User: What surface of deoxynucleotide monophosphate kinase does this nanobody cover?

Target sequence: MDREQMIIGLYSPAPQSGKSEVARELGKYGFVRKGFADALKAMIRPLLAAFGFAEVVIEKLVATGDGKETHLDAIGATPRYLMQTIGSDWGRQTINPDLWIKAVLNDARPDMLVIDDVRFPNEYDAIRAEGGQVWKVFRPGRAPTNQHPSEGLLEDREFDEVIVNDGSLFTLATKVRNALTGPF

Starting nanobody: QVQLQESGGGLVQAGGSLRLSCAASGNIFDDDVMGWYRQAPGKERELVAGIARGDSTYYADSVKGRFTISRDNAKNTVYLQMNSLKPEDTAVYYCAVYDAFDYGDDYDPLYWGQGTQVTVSS

Backbone model:
């Protein structure tokens, strides 16, 4: 029995282009927001809990920023080191180069899935191989001087939708709705 | 504590070549994303070249065909080979490292180098 499935990857050529707001708006249409690091971060959490870290501390230790560089004496490593060795040395190099992509793009995935930080060609290719779409979210006036080295990797690709974030949140929400209900 | 140390800068005549190195004093993972940036006097810092996992590379239009980024994971070192140098390539060159598993709107690099001066004379 066929079930409706839709996968949307969000790409931006610059930081703070509004991908989080687009993903939040898609949530109103039943999309579940996932990231490629979600499974890895979830694997680290029970280990940290076993060492007695409180949940609020664990959230800070696995989040983006300085928390990941905190040396944890009881473990003998930083959270960053744990995530990199599990994610790269074990996951990609020992198990499967696409392990973390497949952890999101598998048959148990939500029927309506949005991946809110597509940056690499293999992520783009994997989404499209599953019949998904990749949308570009673009805010005019964002200078390329903020460009992350990985953001330019997809500029030569085609996108199923280009959402120009040049107005209010209401305007952005309308553009997301129109993209979902457009000719296709 | 990872420290990034750039080297290989200097004075060179137009048309010449330089090879910049960025050596890390701590753990840099194969999947980490590296970038070379430059800042000329009176200008904003700009991305020059980047290298990501699978040896995917990015080059700014102003340097395509002249610059090549590469890395040696055994030495924890990233290189920028700069050929056919022009006076407008004069700048302080910085390397930066980004976390491969950082999937958010926070684009700050994990580590920055101290910079190395490149001066191209006519």
């Amino acid at each position: 029995m066929d079930r409706e499935q839709m996968i949307i990857g969000l790409y931006s050529p610059a930081p703070q282009s509004g991908k989080s707001e687009v993903a939040r708006e898609l949530g109103k249409y039943g999309f579940v927001r996932k990231g490629f690091a979600d499974a890895l971060k979830a694997m680290i959490r029970p280990l940290l809990a076993a060492f007695g870290f409180a949940e609020v501390v664990i959230e800070k230790l696995v989040a983006t920023g300085d928390g990941k560089e905190t040396h944890l004496d009881a473990i003998g490593a930083t959270p960053r080191y744990l995530m990199q060795t599990i994610g790269s040395d074990w996951g990609r190099q020992t198990i499967n180069p696409d392990l973390w992509i497949k952890a999101v793009l598998n048959d148990a995935r939500p029927d309506m899935l949005v991946i809110d930080d597509v940056r690499f060609p293999n992520e783009y290719d994997a989404i499209r191989a599953e019949g998904g779409q990749v949308w570009k979210v673009f805010r005019p006036g964002r200078a390329p001087t903020n460009q992350h080295p990985s953001e330019g990797l997809l500029e030569d690709r085609e996108f199923d939708e280009v959402i120009v974030n040049d107005g209010s949140l209401f305007t952005l929400a309308t553009k997301v709705r129109n993209a979902l209900t457009g000719p296709f | 504590q990872v420290q990034l140390q750039e080297s290989g800068g200097g004075l060179v005549q137009a048309g010449g070549s330089l090879r910049l190195s960025c050596a890390a004093s701590g753990n840099i993972f194969d999947d980490d994303v590296m970038g070379w940036y430059r800042q000329a006097p009176g200008k904003e810092r700009e991305l020059v070249a980047g290298i990501a996992r699978g040896d995917s590379t990015y080059y700014a239009d102003s340097v395509k065909g002249r610059f090549t980024i590469s890395r040696d994971n055994a030495k924890n070192t990233v290189y920028l080979q700069m050929n056919s140098l022009k006076p407008e390539d004069t700048a302080v060159y910085y390397c930066a490292v980004y976390d491969a598993f950082d999937y958010g709107d926070d684009y700050d690099p994990l580590y920055w180098g101290q910079g190395t001066q490149v001066t191209v004379s006519s």

Reply: It covers a cleft and its rims. The target's helices supply Arg80, Tyr81, Gln84, Ser88 and Arg92, mostly facing the binder's CDR1. Its loops supply Phe120, near CDR2, and Gln147 to Pro149, near the framework. CDR3 reaches toward the target's Phe36 and Asp117. Numbering is sequential along each chain, not an antibody scheme.

All structures and binding outcomes here are predictions from a modeled interface, not measurements. Each variant is compared with the baseline, the best design so far.

User: What happens with Gly35 to Ile in the binder's CDR1?

Reply: It is expected to hurt. Gly35 only grazes the target's Pro149, and the variant cannot be placed with confidence. There may be too little room for a branched side chain.

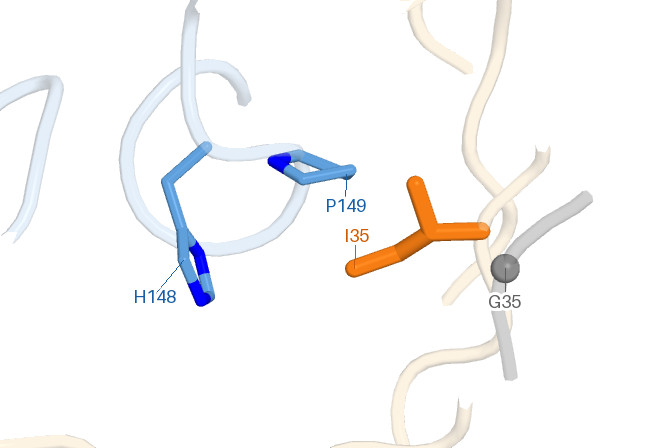
Gly35 to Ile near the target's His148 and Pro149, with the old side chain gray, the new one orange and target residues blue. Dashes in these pictures mark polar contacts in a single prediction; the text goes by what most predictions agree on, which may be fewer bonds.

User: And Phe29 to Thr, also in CDR1?

Reply: That is a predicted loss. The phenyl ring rests against the target's Arg80, Tyr81 and Gln84. The variant has no reliable pose, but threonine is probably too small to cover that helical surface.

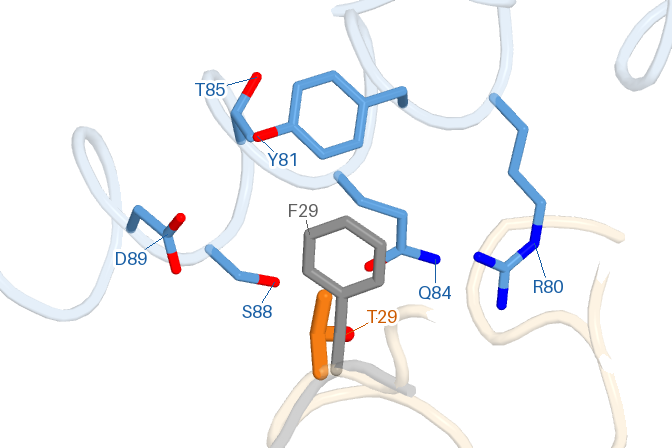
Phe29 to Thr, overlaid on the earlier pose, with the target's Arg80, Tyr81 and Gln84.

User: What about nearby Asp31 to Tyr?

Reply: It comes out behind in the prediction. Asp31 hydrogen-bonds to the target's Ser88 and forms a salt bridge with its Arg92. Neutral tyrosine cannot make that charge pair, a plausible cause, though the variant's placement is uncertain.

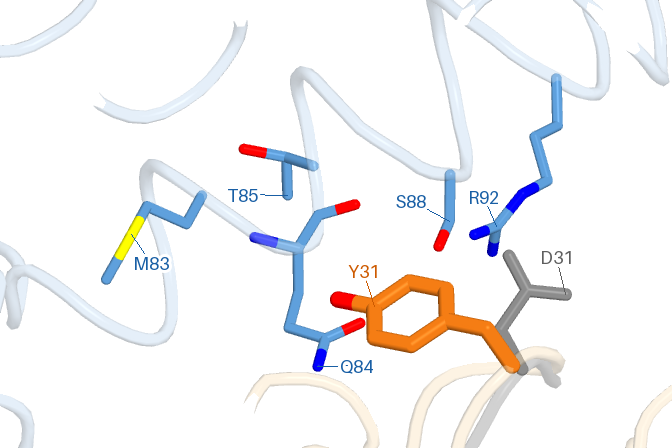
Asp31 to Tyr, overlaid on the earlier pose, with the target's Ser88 and Arg92.

User: How does Leu110 to Ile in CDR3 fare?

Reply: The prediction is essentially unchanged, so leucine stays. It leans on the target's Arg80, whereas isoleucine finds no lasting contact. That arginine loses its salt bridge with the binder's Asp32 but gains one with Asp102, so the changes may cancel.

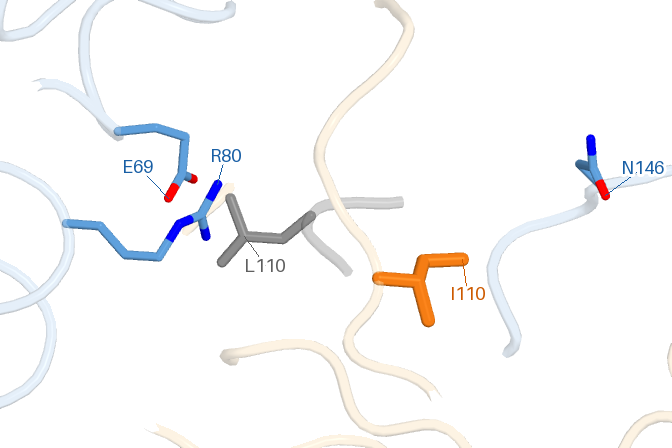
Leu110 to Ile with the target's Glu69, Arg80 and Asn146.

User: What does Arg53 to Tyr do in CDR2?

Reply: It is expected to help, and joins the baseline. Arg53 forms a salt bridge with the target's Glu123 but sits close to its Arg92, another positive charge. Tyrosine lies against Arg92 and hydrogen-bonds to the target's Asn122. Relieving the repulsion seems to outweigh giving up the salt bridge.

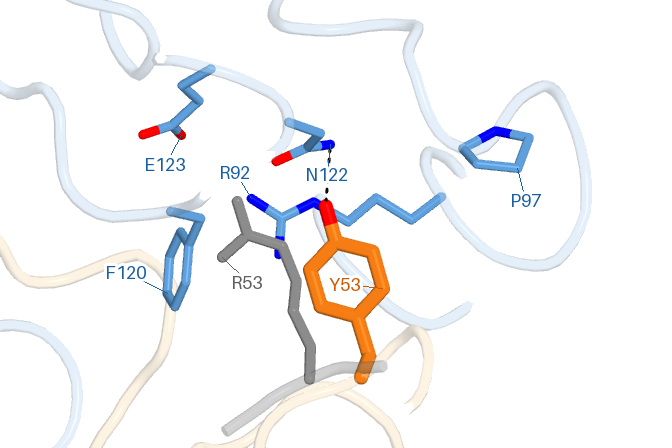
Arg53 to Tyr with the target's Arg92, Asn122 and Glu123.

User: And Gly104 to Pro in CDR3?

Reply: The prediction puts it behind. Glycine brushes the target's Lys19 and Arg119, while proline presses against its Asp117. Proline restricts the backbone and has no amide hydrogen to donate, either of which could be costly within the cleft.

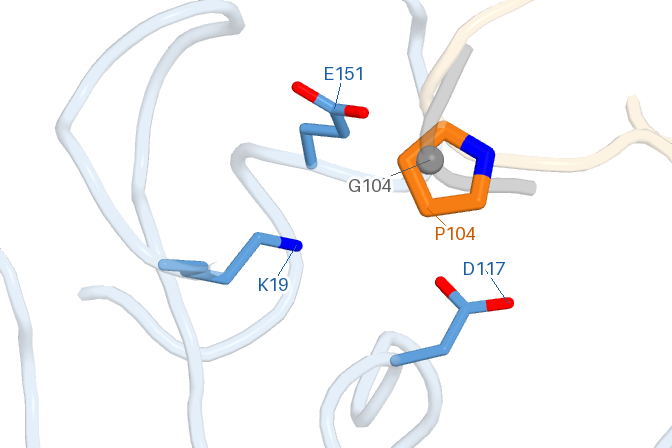
Gly104 to Pro with the target's Lys19, Asp117 and Glu151.

User: What about Tyr98 to Gly, in the same loop?

Reply: This is a predicted gain, and is carried forward. Tyrosine sits against the target's His148 and Pro149, which glycine hardly reaches. The binder shifts, and its Asp99 gains a backbone hydrogen bond to His148 and a salt bridge with the target's Lys68. Removing the ring may let the loop settle more favorably.

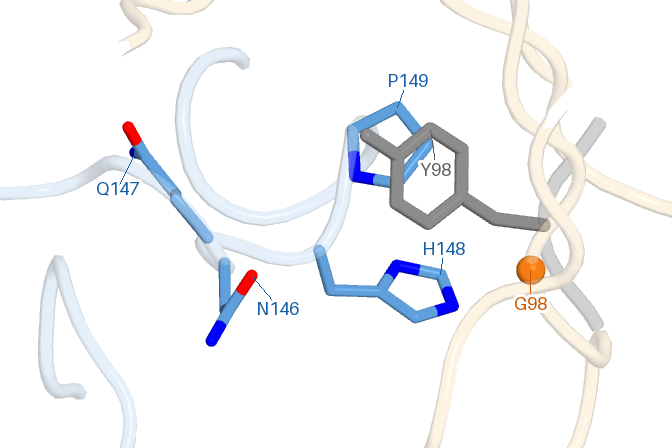
Tyr98 to Gly beside the target's Asn146 to Pro149.

User: How does Phe101 to Arg in CDR3 compare?

Reply: It is expected to hurt badly. Phe101 nestles among the target's Leu40, Gly87, Ser88, Arg92 and Trp100. The variant yields no trustworthy pose. A positive charge probably suits neither the nonpolar walls of this pocket nor the arginine beside it.

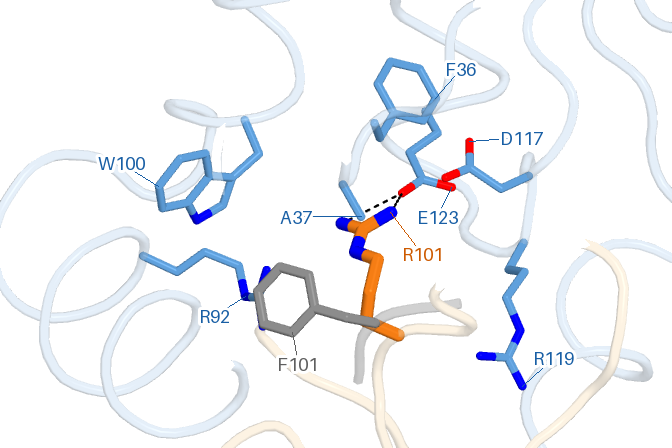
Phe101 to Arg with the target's Phe36, Arg92, Trp100 and Asp117.

User: Back in CDR1, what about Gly35 to Leu?

Reply: It comes out far behind in the prediction. Glycine's light touch on the target's Pro149 gives way to faint contacts with its Glu151 and Leu153. The pose moves, and the binder's Val33 loses the target's His148 while its Leu47 loses Pro149. As with isoleucine, bulk here seems to prevent a close fit.

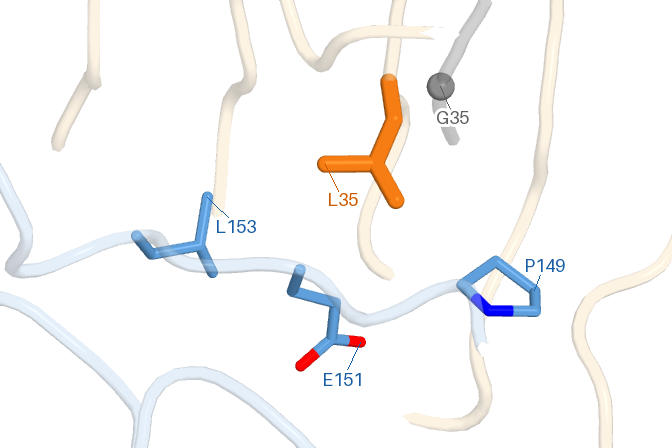
Gly35 to Leu with the target's Pro149, Glu151 and Leu153.

User: And Asp105 to Asn in CDR3?

Reply: That brings a predicted loss. Aspartate skims the target's Gln16 and Ser20, while asparagine meets its Thr64. The negative charge may suit the region around the target's Lys19, but these contacts do not settle the cause.

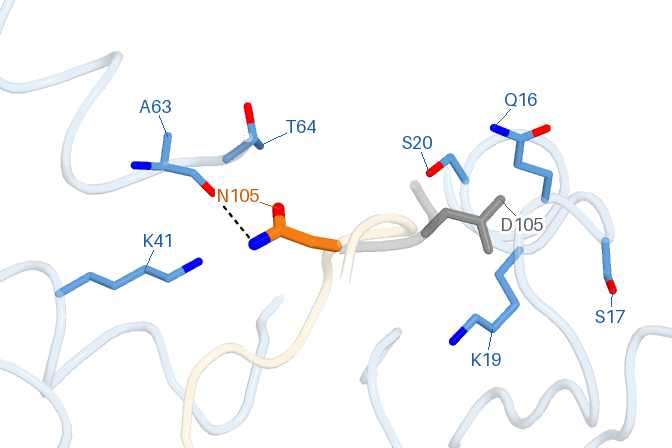
Asp105 to Asn with the target's Gln16, Lys19, Ser20 and Thr64.

User: What happens with Tyr107 to His, further along CDR3?

Reply: It is a large predicted gain, and enters the baseline. Tyrosine by now makes only glancing contact with the target's Thr64 and Asp66. Histidine lies against the target's His148 and hydrogen-bonds to the backbone of Asn146 and His148. The binder's Tyr103 also regains the target's Phe36 and Ala37. The smaller ring, with its hydrogen-bonding nitrogens, appears to anchor CDR3 to the rim.

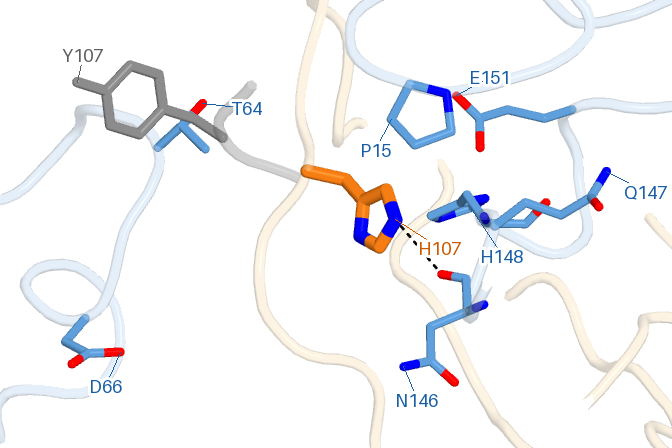
Tyr107 to His with the target's Thr64, Asp66, Asn146 and His148.

User: With that in place, what does Gly98 to Tyr do?

Reply: Restoring the ring is expected to hurt. It turns glycine's slight contact with the target's His148 and Pro149 into a fuller one. However, the binder's Asp99 loses its backbone hydrogen bond to His148, and its Asp105 loses the target's Lys19. Both mutations at this position suggest that the seating of the loop matters more than the ring's own contacts.

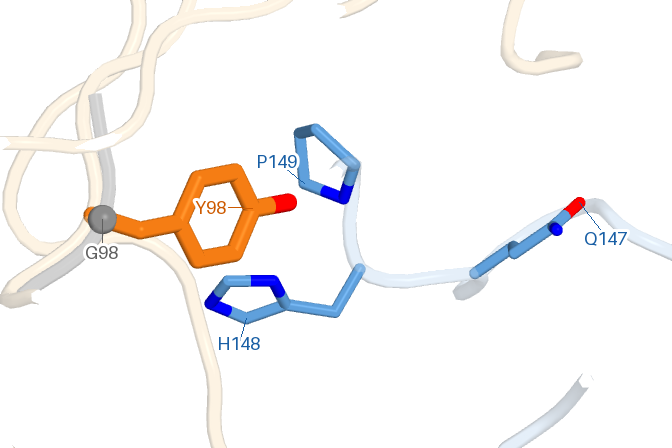
Gly98 to Tyr with the target's Gln147, His148 and Pro149.

User: What about Ala100 to Pro in CDR3?

Reply: It comes out ahead in the prediction and is kept. Alanine scarcely reaches the target's Arg92 and Phe120, whereas proline fits against Phe120. Its ring adds nonpolar contact and may also steady the backbone beside the binder's Phe101.

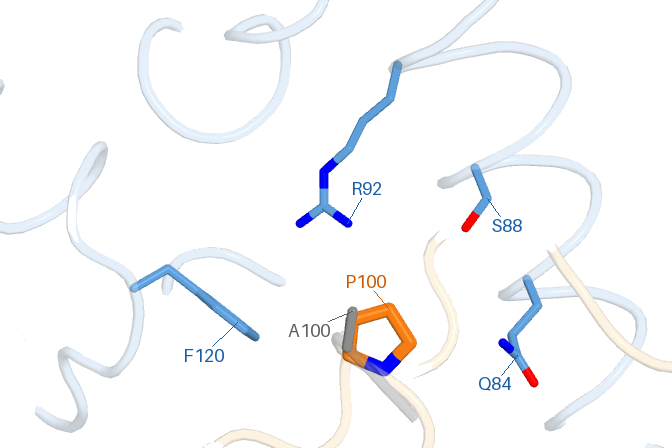
Ala100 to Pro with the target's Arg92 and Phe120.

User: And Ala52 to Leu in CDR2?

Reply: The predicted loss is large. Alanine already meets the target's Phe120, and leucine extends to its Pro121 and Leu153 as well. Yet the binder's Tyr53 loses a hydrogen bond to the target's Arg92, and its Ser56 loses Pro121. The extra bulk probably displaces its neighbors.

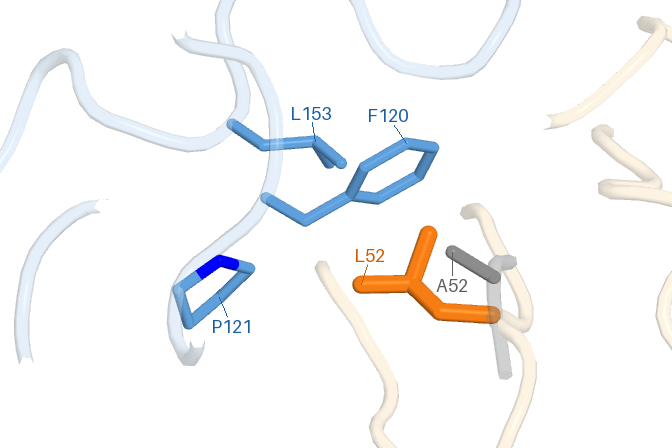
Ala52 to Leu with the target's Phe120, Pro121 and Leu153.

User: How does Asn27 to Ile in CDR1 fare?

Reply: It falls behind in the prediction. Both side chains rest on the target's Tyr81, so the local contact does not explain why. Elsewhere, some contacts form, while the binder's Tyr53 and Asp105 lose hydrogen bonds to the target's Arg92 and Lys19, respectively.

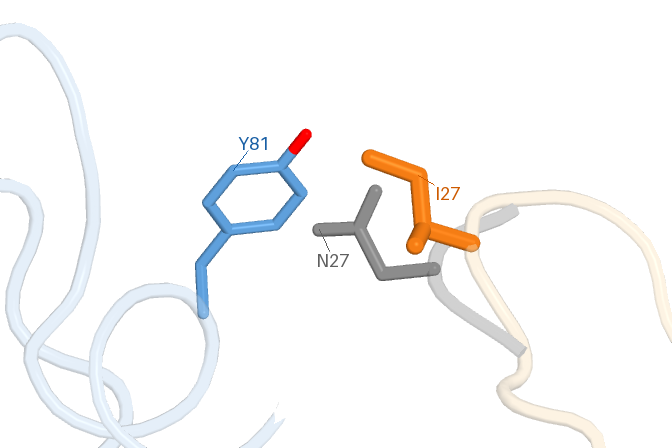
Asn27 to Ile beside the target's Tyr81.

User: Which design is best overall?

Reply: The one combining Arg53 to Tyr, Tyr98 to Gly, Ala100 to Pro and Tyr107 to His. It comes out far ahead of the start in the prediction, with a confidently modeled interface.

Final nanobody: QVQLQESGGGLVQAGGSLRLSCAASGNIFDDDVMGWYRQAPGKERELVAGIAYGDSTYYADSVKGRFTISRDNAKNTVYLQMNSLKPEDTAVYYCAVGDPFDYGDDHDPLYWGQGTQVTVSS

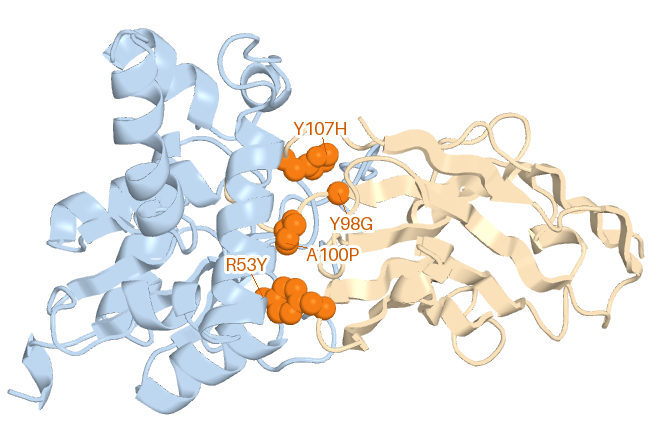
The final complex, with the target pale blue, the binder pale orange and side chains that differ from the start as orange spheres.

User: So what does this target want from a binder?

Reply: The predictions favor aromatic rings at the binder's Phe101, in the pocket by the target's Leu40 and Trp100, and at Phe29, along the helix bearing the target's Tyr81. Beside the target's Arg92, they favor the binder's negative Asp31 and neutral Tyr53. The target's Phe120 suits compact nonpolar partners, namely the binder's Ala52 and Pro100.

Elsewhere in CDR3, they favor His107 bonding to the target's backbone at Asn146, and Asp105 near the target's Lys19 and Ser20. The binder's Tyr103 also makes broad contact, from the target's Phe36 to its Glu123, though no variant tests it.

They disfavor bulk at binder positions 35, 52 and 98, positive charge at 53 and 101, proline at 104 and isoleucine at 27. On this surface, a larger side chain can add contacts and still weaken predicted binding, apparently by unseating the loops around it.